Designing a minibinder against a Clostridium SinR family protein

The surface this binder covers on its target, a SinR family protein from Clostridium, is an exposed strand rich in aromatic residues, flanked by helices that mix charged and nonpolar side chains. The binder is an 89-residue minibinder. All structures and binding outcomes here are computed predictions, with no experimental measurements behind them.

Target sequence: MSIYLITYHLREDNENCGCGNDEHHHHNDANLIRKIKSLGAWAHFMPSSFLIHTSMNINELLKDLKSIVSEKDLIFVSKIDSKTSASLTPEVLDWIEKKENN

Starting binder: SLEDVLFEIEDKLEELFDYWLVFNPDGNNSEAIIKVDEKDLKEGKKEEAKKFFKKIVEDQSSSITITIIFDNIKLKIDDEGVEVFVLRQ

Folding the sequences together gives this model.
Amino acid sequence: MSIYLITYHLREDNENCGCGNDEHHHHNDANLIRKIKSLGAWAHFMPSSFLIHTSMNINELLKDLKSIVSEKDLIFVSKIDSKTSASLTPEVLDWIEKKENN
Amino acid sequence: SLEDVLFEIEDKLEELFDYWLVFNPDGNNSEAIIKVDEKDLKEGKKEEAKKFFKKIVEDQSSSITITIIFDNIKLKIDDEGVEVFVLRQ
């Protein structure tokens, strides 16, 4: 099991450019968020950033995420641990430590 | 579903707080932990935040457990009710 940081920037030409499922809040990332949350334990710790705990390797993970987004969208994925990560938010570090010891 | 409930919760959290966190503690897709602090509450939103947290308690969905950590107080909310804990952090 590995912990990954996933961060993204989804590009949109307009809030209602035919994406279909946007409600009053125009959430063009809804399908991506559902996908991320399906891959294992997760932490939504910044608006466009997640931590996940999964058995997938980084290439499988990126391939899965690419299938949800368009070629214009930006995604960055990195394998992390508590020894090489820092945060001003203690709860984020506590989550990383808890998951890496399981 | 937990995902559908959380989309609405996260939208409301973004309206009420300058900073918020949501965790899935065990990967079971039936539990989530919401972490917020009073210092991150947006100006003038206190009563709306109270109503929002009351609604989470009242809308206890069938198999979903939601835990709210507000400052040093933990509220665990499920179909059995609300448990209150004081955290040392």
């Amino acid at each position: 099991m590995s912990i990954y940081l996933i961060t993204y920037h989804l590009r949109e030409d307009n809030e209602n450019c035919g994406c279909g499922n946007d409600e009053h809040h125009h959430h063009n990332d809804a399908n991506l968020i559902r996908k991320i949350k399906s891959l294992g334990a997760w932490a939504h710790f910044m608006p466009s950033s997640f931590l996940i705990h999964t058995s997938m390797n980084i290439n499988e993970l990126l391939k899965d995420l690419k299938s949800i987004v368009s070629e214009k969208d930006l995604i960055f994925v990195s394998k992390i641990d508590s020894k090489t990560s820092a945060s001003l938010t203690p709860e984020v570090l506590d989550w990383i430590e808890k998951k890496e010891n399981n | 579903s937990l995902e559908d409930v959380l989309f609405e919760i996260e939208d409301k959290l973004e309206e009420l707080f300058d900073y918020w966190l949501v965790f899935n503690p065990d990967g079971n897709n039936s539990e989530a932990i919401i972490k917020v602090d009073e210092k991150d509450l947006k100006e003038g939103k206190k009563e709306e935040a109270k109503k929002f947290f009351k609604k989470i308690v009242e809308d206890q969905s069938s198999s979903i457990t939601i835990t709210i950590i507000f400052d040093n107080i933990k509220l665990k909310i499920d179909d059995e009710g609300v448990e209150v804990f004081v955290l040392r952090q």

In the starting model, the binder's first strand pairs with the target's strand through backbone hydrogen bonds, binder Val22 to target His44 and binder Asn24 to target Trp42. The binder's first helix lies alongside, where its Asp4 and Glu10 form salt bridges with target Arg34 and Lys37, respectively. Each variant is made from the running best and compared with it.

1. For the F23I variant, we'd expect binding to be stronger than the starting design's. Phe23, on the binder's first strand, rests against target Ala43, Glu91 and Trp95, whereas isoleucine only grazes target Trp42, Ala43 and Trp95. Elsewhere, binder Glu10 gains packing against target His44, and binder Asp26 forms a salt bridge with target Lys99. A smaller, beta-branched residue suits a strand and may let its neighbours settle closer. F23I is carried forward.

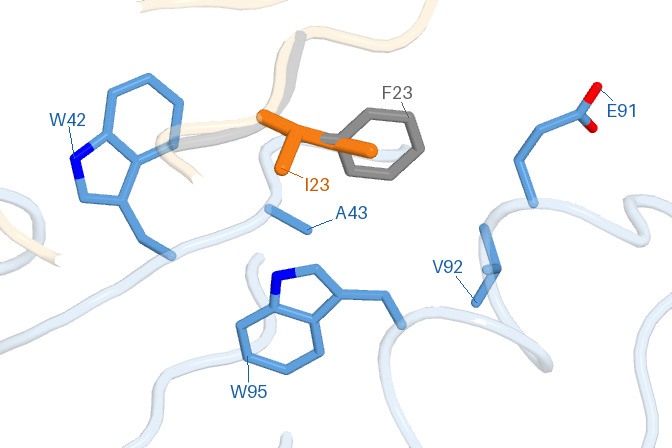
F23I beside target Trp42, Ala43, Glu91, Val92 and Trp95, with the old side chain gray, the new one orange and the target's residues blue. Throughout, dashed lines are the polar contacts of just the one model drawn; a bond that most other predictions lack is treated as absent in the text.

2. If I had to sum up the prediction for E10K in a word, it'd be worse. Glu10, on the binder's first helix, pairs with target Lys37 and both hydrogen-bonds to and leans on target His44. The lysine variant has no reliable modelled placement, but the likely trouble is a positive charge facing another positive charge. Glu10 stays.

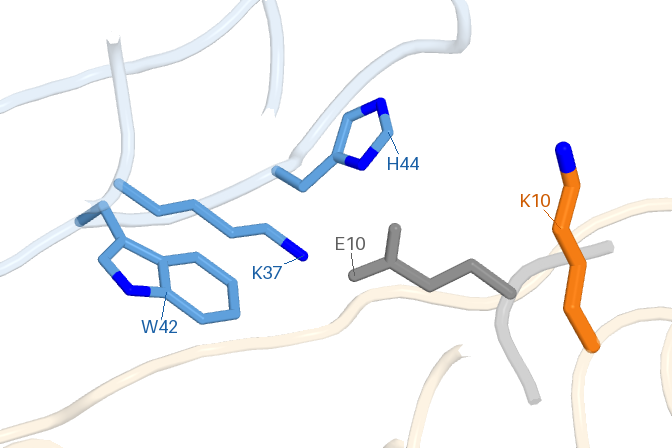
E10K with target Lys37, Trp42 and His44.

3. The computed verdict on V22Q is reduced binding. Like valine, glutamine at this strand position lies against target Trp42 and keeps the backbone bond to target His44. However, binder Glu10 and Trp20 both lose their packing against that histidine. A longer, polar side chain probably fits this aromatic surface less neatly, and Val22 is retained.

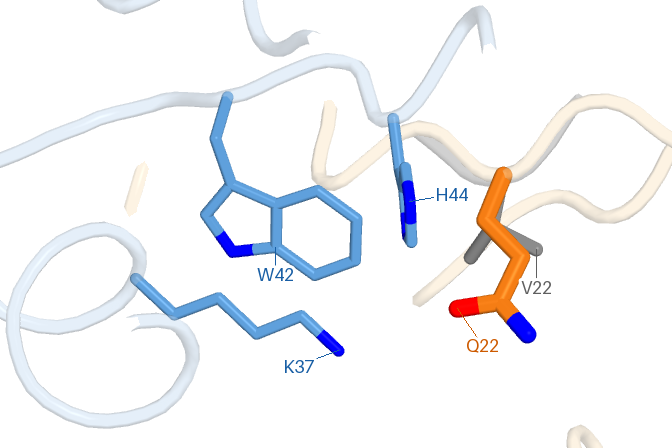
V22Q with target Lys37, Trp42 and His44.

4. The predicted affinity flag for N24R points sharply down. Binder Asn24 sits at the end of the first strand, bonded backbone to backbone with target Trp42 and nestled against it. With arginine, no dependable arrangement of the complex emerges. My inference is that this spot poorly accommodates a long, charged side chain. The running best is unchanged.

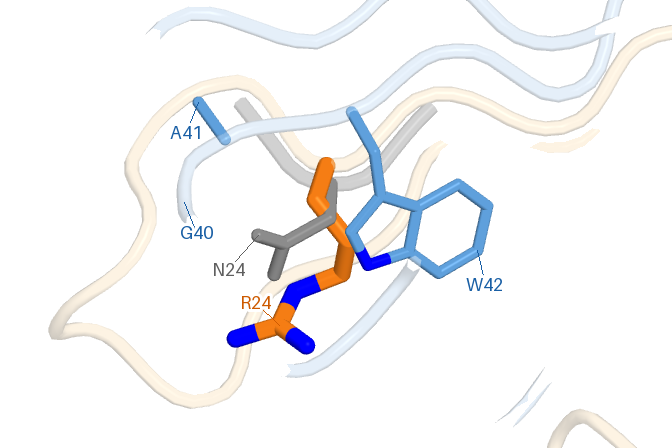
N24R with target Gly40, Ala41 and Trp42.

5. For the W20L variant, we'd expect binding to be on par with the running best's. Trp20, in the loop before the binder's first strand, lies against target His44, which leucine hardly reaches. Binder Glu10 also loses its hold on that histidine, and binder Phe7 leaves target Ala30. Possibly in compensation, binder Leu21 gains contact with target Glu91, and binder Asn24 adds a hydrogen bond to target Trp42. The replacement is not kept.

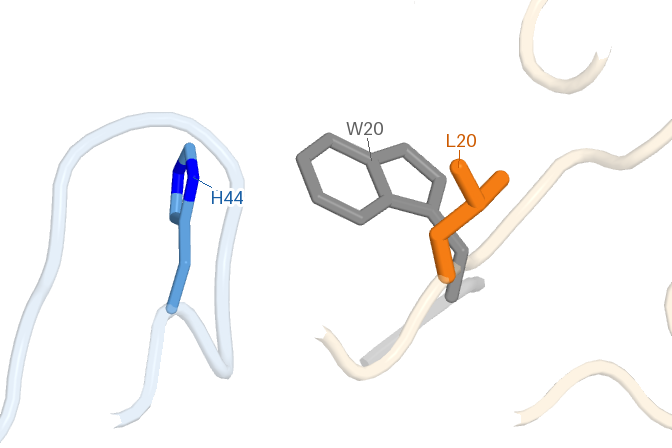
W20L with target His44.

6. If I had to sum up the prediction for V22K, it'd be far worse. Binder Val22 sits against target Trp42 in the middle of the strand pairing, and with lysine the binder cannot be placed with any certainty. Taken with the glutamine result, this suggests a preference for a compact, nonpolar side chain over a long polar or charged one. Val22 stays.

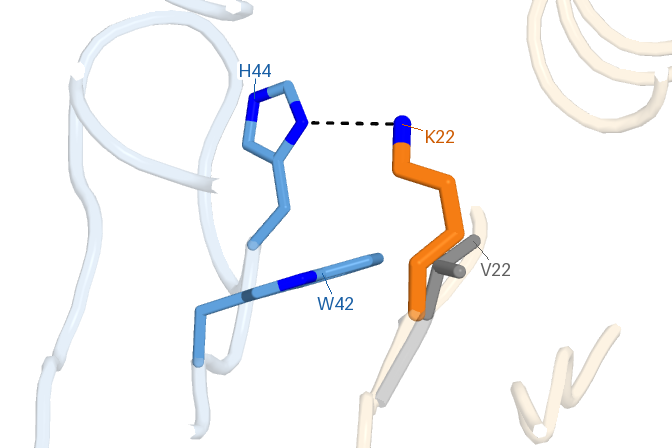
V22K with target Trp42 and His44.

7. The computed verdict on E3L is improved binding. Near the start of the binder's first helix, glutamate and leucine both lie against target Lys37, and in the variant binder Ile23 also settles onto target Ala43. The glutamate shows no salt bridge to that lysine, so leucine may simply be a better partner for its hydrocarbon stem. E3L joins the running best.

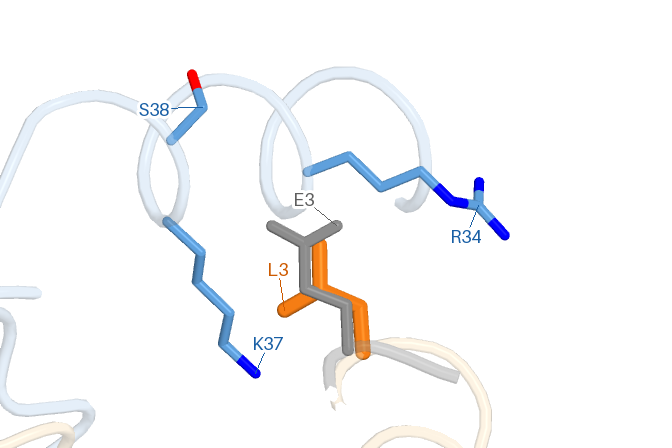
E3L with target Arg34, Lys37 and Ser38.

8. N24L gets a predicted affinity flag of steeply down. Binder Asn24 supplies backbone pairing and packing at target Trp42, while the leucine variant yields no trustworthy model of the contacts. Leucine is uncharged and fairly close to asparagine in size, so arginine's length and charge may not be the whole story. Asparagine's polarity or backbone preferences could matter, and it remains.

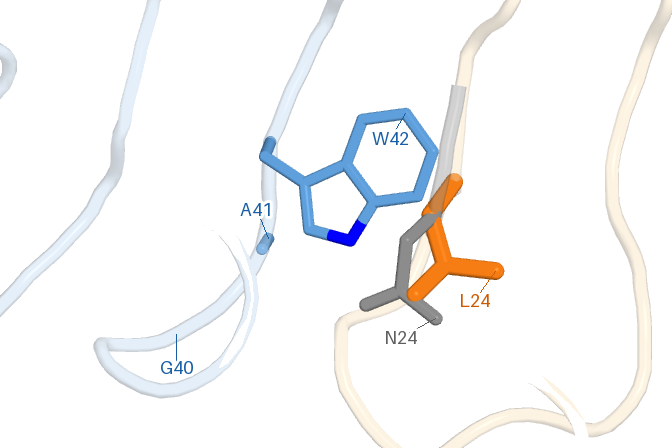
N24L with target Gly40, Ala41 and Trp42.

9. For the V36I variant, we'd expect binding to match the running best's. This position is on the binder's second strand, and neither residue makes lasting contact with the target. A conservative replacement away from the interface plausibly has little to act on. It is not carried forward.

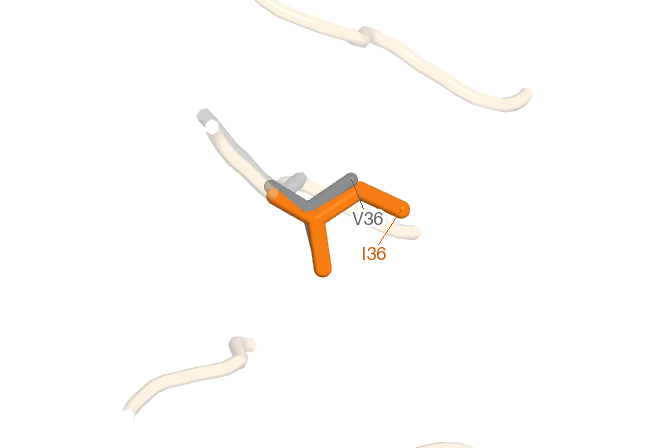
V36I, with no target residue near enough to be drawn.

10. In a word, the prediction for E10D is worse. Aspartate keeps the binder helix's salt bridge to target Lys37 but loses the hydrogen bond to target His44, probably because it is one methylene shorter. Reach therefore seems to matter as well as charge, although W20L loses the same bond at no net cost, so that bond may not explain everything. Glu10 stays.

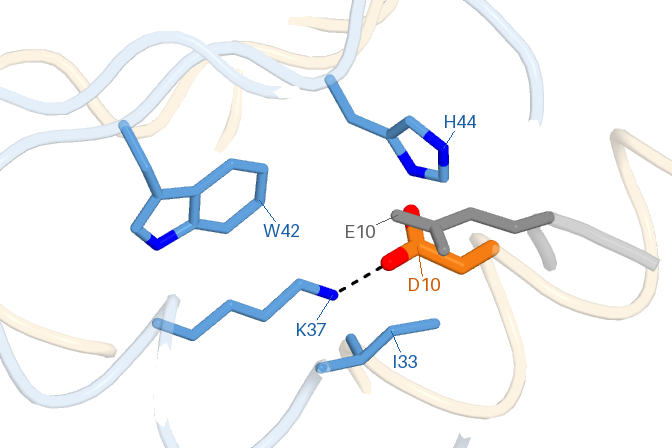
E10D with target Ile33, Lys37, Trp42 and His44.

11. The computed verdict on Y19N is improved binding. In the starting design, this binder loop tyrosine touches target Thr89 and hydrogen-bonds to the backbone of target Phe45. In the running best it has no persistent target contact, and neither does asparagine, so the contacts don't explain the gain. Y19N is carried forward.

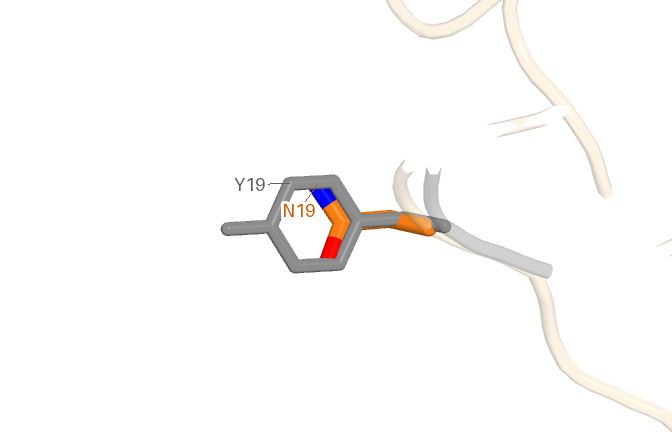
Y19N, with no target residue near enough to be drawn.

12. For E10G, the predicted affinity flag is a long way down. Glycine gives up the salt bridge to target Lys37 and the hydrogen bond to target His44, and binder Leu21 comes off target Val92. New contacts, from binder Glu14 to target Pro47 and from binder Trp20 to target Phe45 and Met46, evidently don't compensate. Glycine may also loosen the helix. Glu10 is retained.

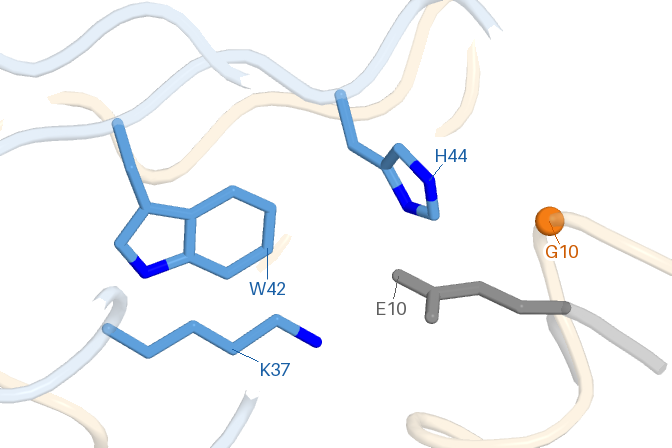
E10G with target Lys37, Trp42 and His44.

13. For the W20S variant, we'd expect binding to be weaker than the running best's. Binder Trp20 rests on target His44, whereas serine only brushes target His44 and Phe45. Leucine also makes little contact here yet is tolerated, so the loop may need some nonpolar bulk more than it needs tryptophan itself. Trp20 stays.

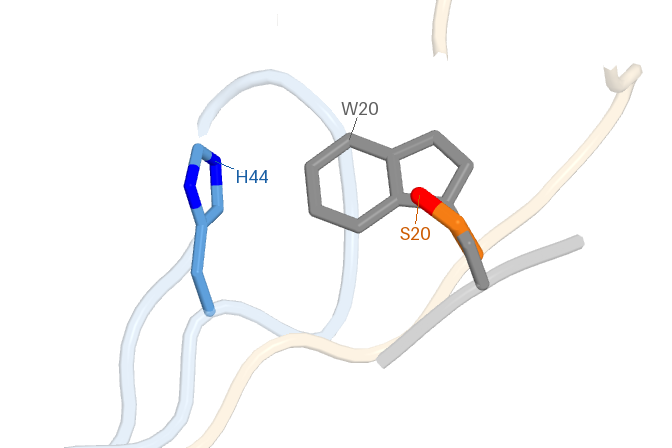
W20S with target His44.

14. If I had to sum up the prediction for D4G in a word, it'd be neutral. Asp4, early in the binder's first helix, forms a salt bridge with target Arg34, and glycine offers no stable contact in its place. Salt bridges at an interface's rim often contribute little because water competes for both charges, which may apply here. The replacement is not kept.

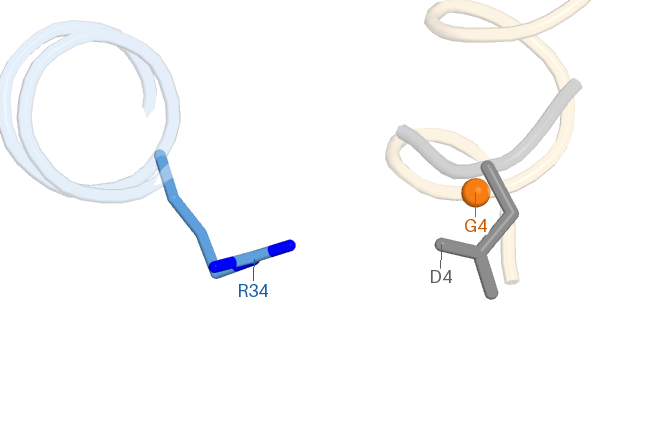
D4G with target Arg34.

15. The computed verdict on P25W is greatly improved binding. Pro25, in the loop after the binder's first strand, offers only a backbone hydrogen bond to target Lys99. Tryptophan keeps that bond and spreads over target Trp95, Lys98 and Lys99. Binder Asn29 also gains hydrogen bonds to target Trp42 and the backbone of target Lys37. The broad indole ring likely suits a patch made of an aromatic ring and lysine stems, and removing proline may let the loop adjust. P25W joins the running best.

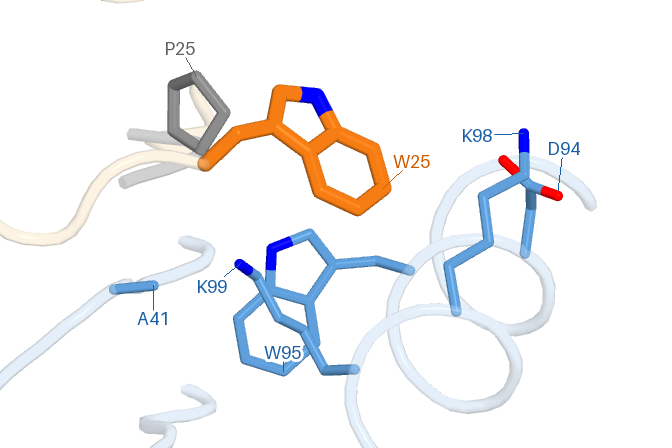
P25W with target Ala41, Asp94, Trp95, Lys98 and Lys99.

16. The predicted affinity flag for F7E is flat. Phe7, on the binder's first helix, covers target Ala30, Ile33 and Arg34. Glutamate trades that packing for a salt bridge with the arginine. This part of the target helix offers both nonpolar surface and charge, and the two ways of engaging it appear roughly equivalent. Phe7 remains.

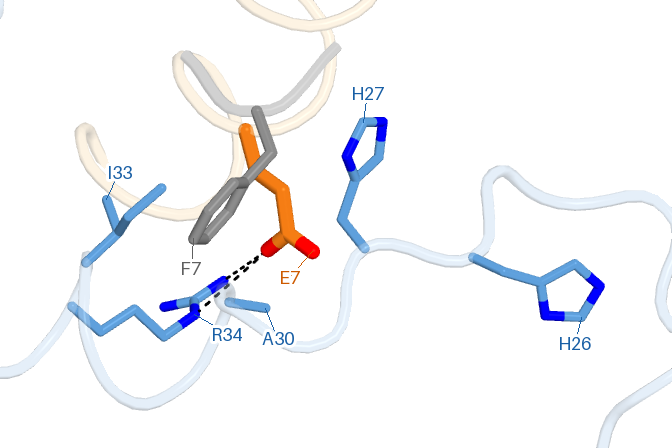
F7E with target His26, His27, Ala30, Ile33 and Arg34.

17. For the L21Y variant, we'd expect weaker binding than the running best's. Leu21, on the binder's first strand, fits against target Phe45, Glu91 and Val92. Tyrosine keeps the first two, reaches target Thr89 and hydrogen-bonds to target Glu91, but it loses target Val92, and binder Leu3 slips off target Arg34. Leucine's nonpolar fit seems to be worth more than the added hydrogen bond, and Leu21 stays.

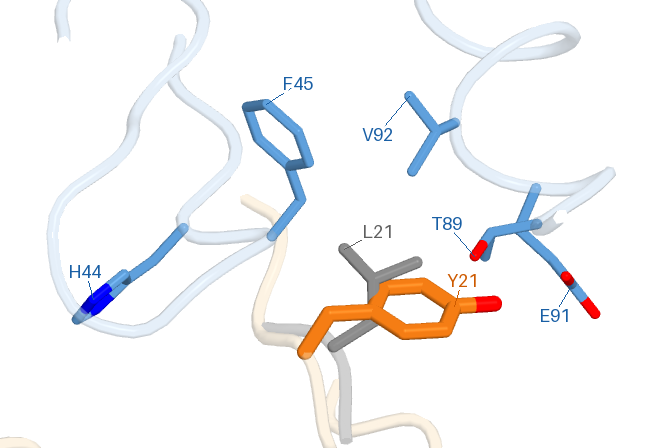
L21Y with target His44, Phe45, Thr89, Glu91 and Val92.

18. Summing up N24L, now on a running best that includes Y19N+P25W, the prediction is far worse. Leucine preserves asparagine's backbone bond and packing with target Trp42, but the binder shifts position. Binder Phe7 gains contact with target Lys37, while binder Leu3 loses target Arg34 and Lys37, and binder Asp4 loses its salt bridge. Binder Ile69 also meets target Glu91. This suggests that Asn24 helps set how the whole binder sits, and the replacement is dropped.

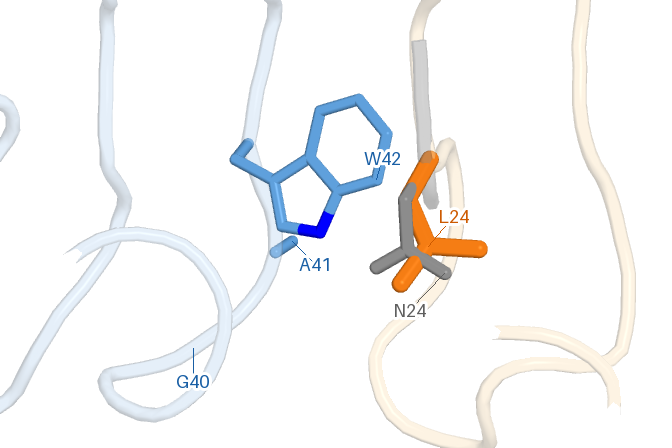
N24L with target Gly40, Ala41 and Trp42.

The best design overall is E3L+Y19N+F23I+P25W. It is predicted to bind far better than the start, and its interface is modelled with confidence.

Final binder: SLLDVLFEIEDKLEELFDNWLVINWDGNNSEAIIKVDEKDLKEGKKEEAKKFFKKIVEDQSSSITITIIFDNIKLKIDDEGVEVFVLRQ

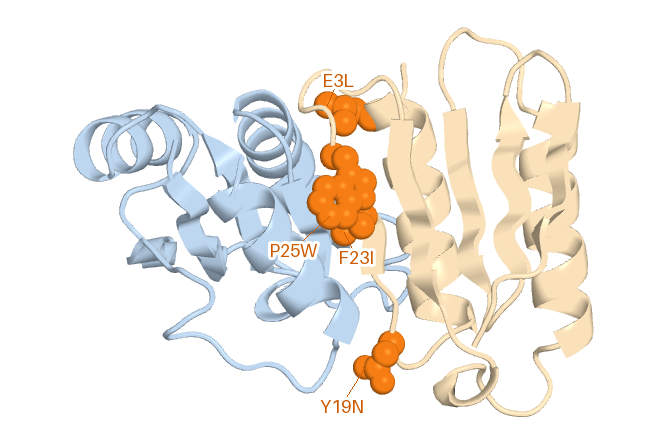
The whole final complex, with the target pale blue, the binder pale orange and the side chains that differ from the start as orange spheres.

So what does this target want? The predictions favor a binder strand paired with target Trp42 through His44, carrying aliphatic side chains at binder positions 21 to 23 (leucine, valine, isoleucine) and asparagine at 24. They favor tryptophan at binder position 25, covering target Trp95, Lys98 and Lys99. Before the strand, they prefer nonpolar bulk at binder position 20 and, for unclear reasons, asparagine over tyrosine at 19.

On the binder's helix, the predictions favor glutamate at position 10, long enough to reach both target Lys37 and His44, and leucine at 3 against target Arg34 and Lys37. Binder positions 4, 7 and 36 tolerate the replacements tried. What they advise against in the binder is shortening, removing or reversing the charged side chain at 10, serine at 20, tyrosine at 21, long polar or charged residues at 22, and arginine or leucine at 24.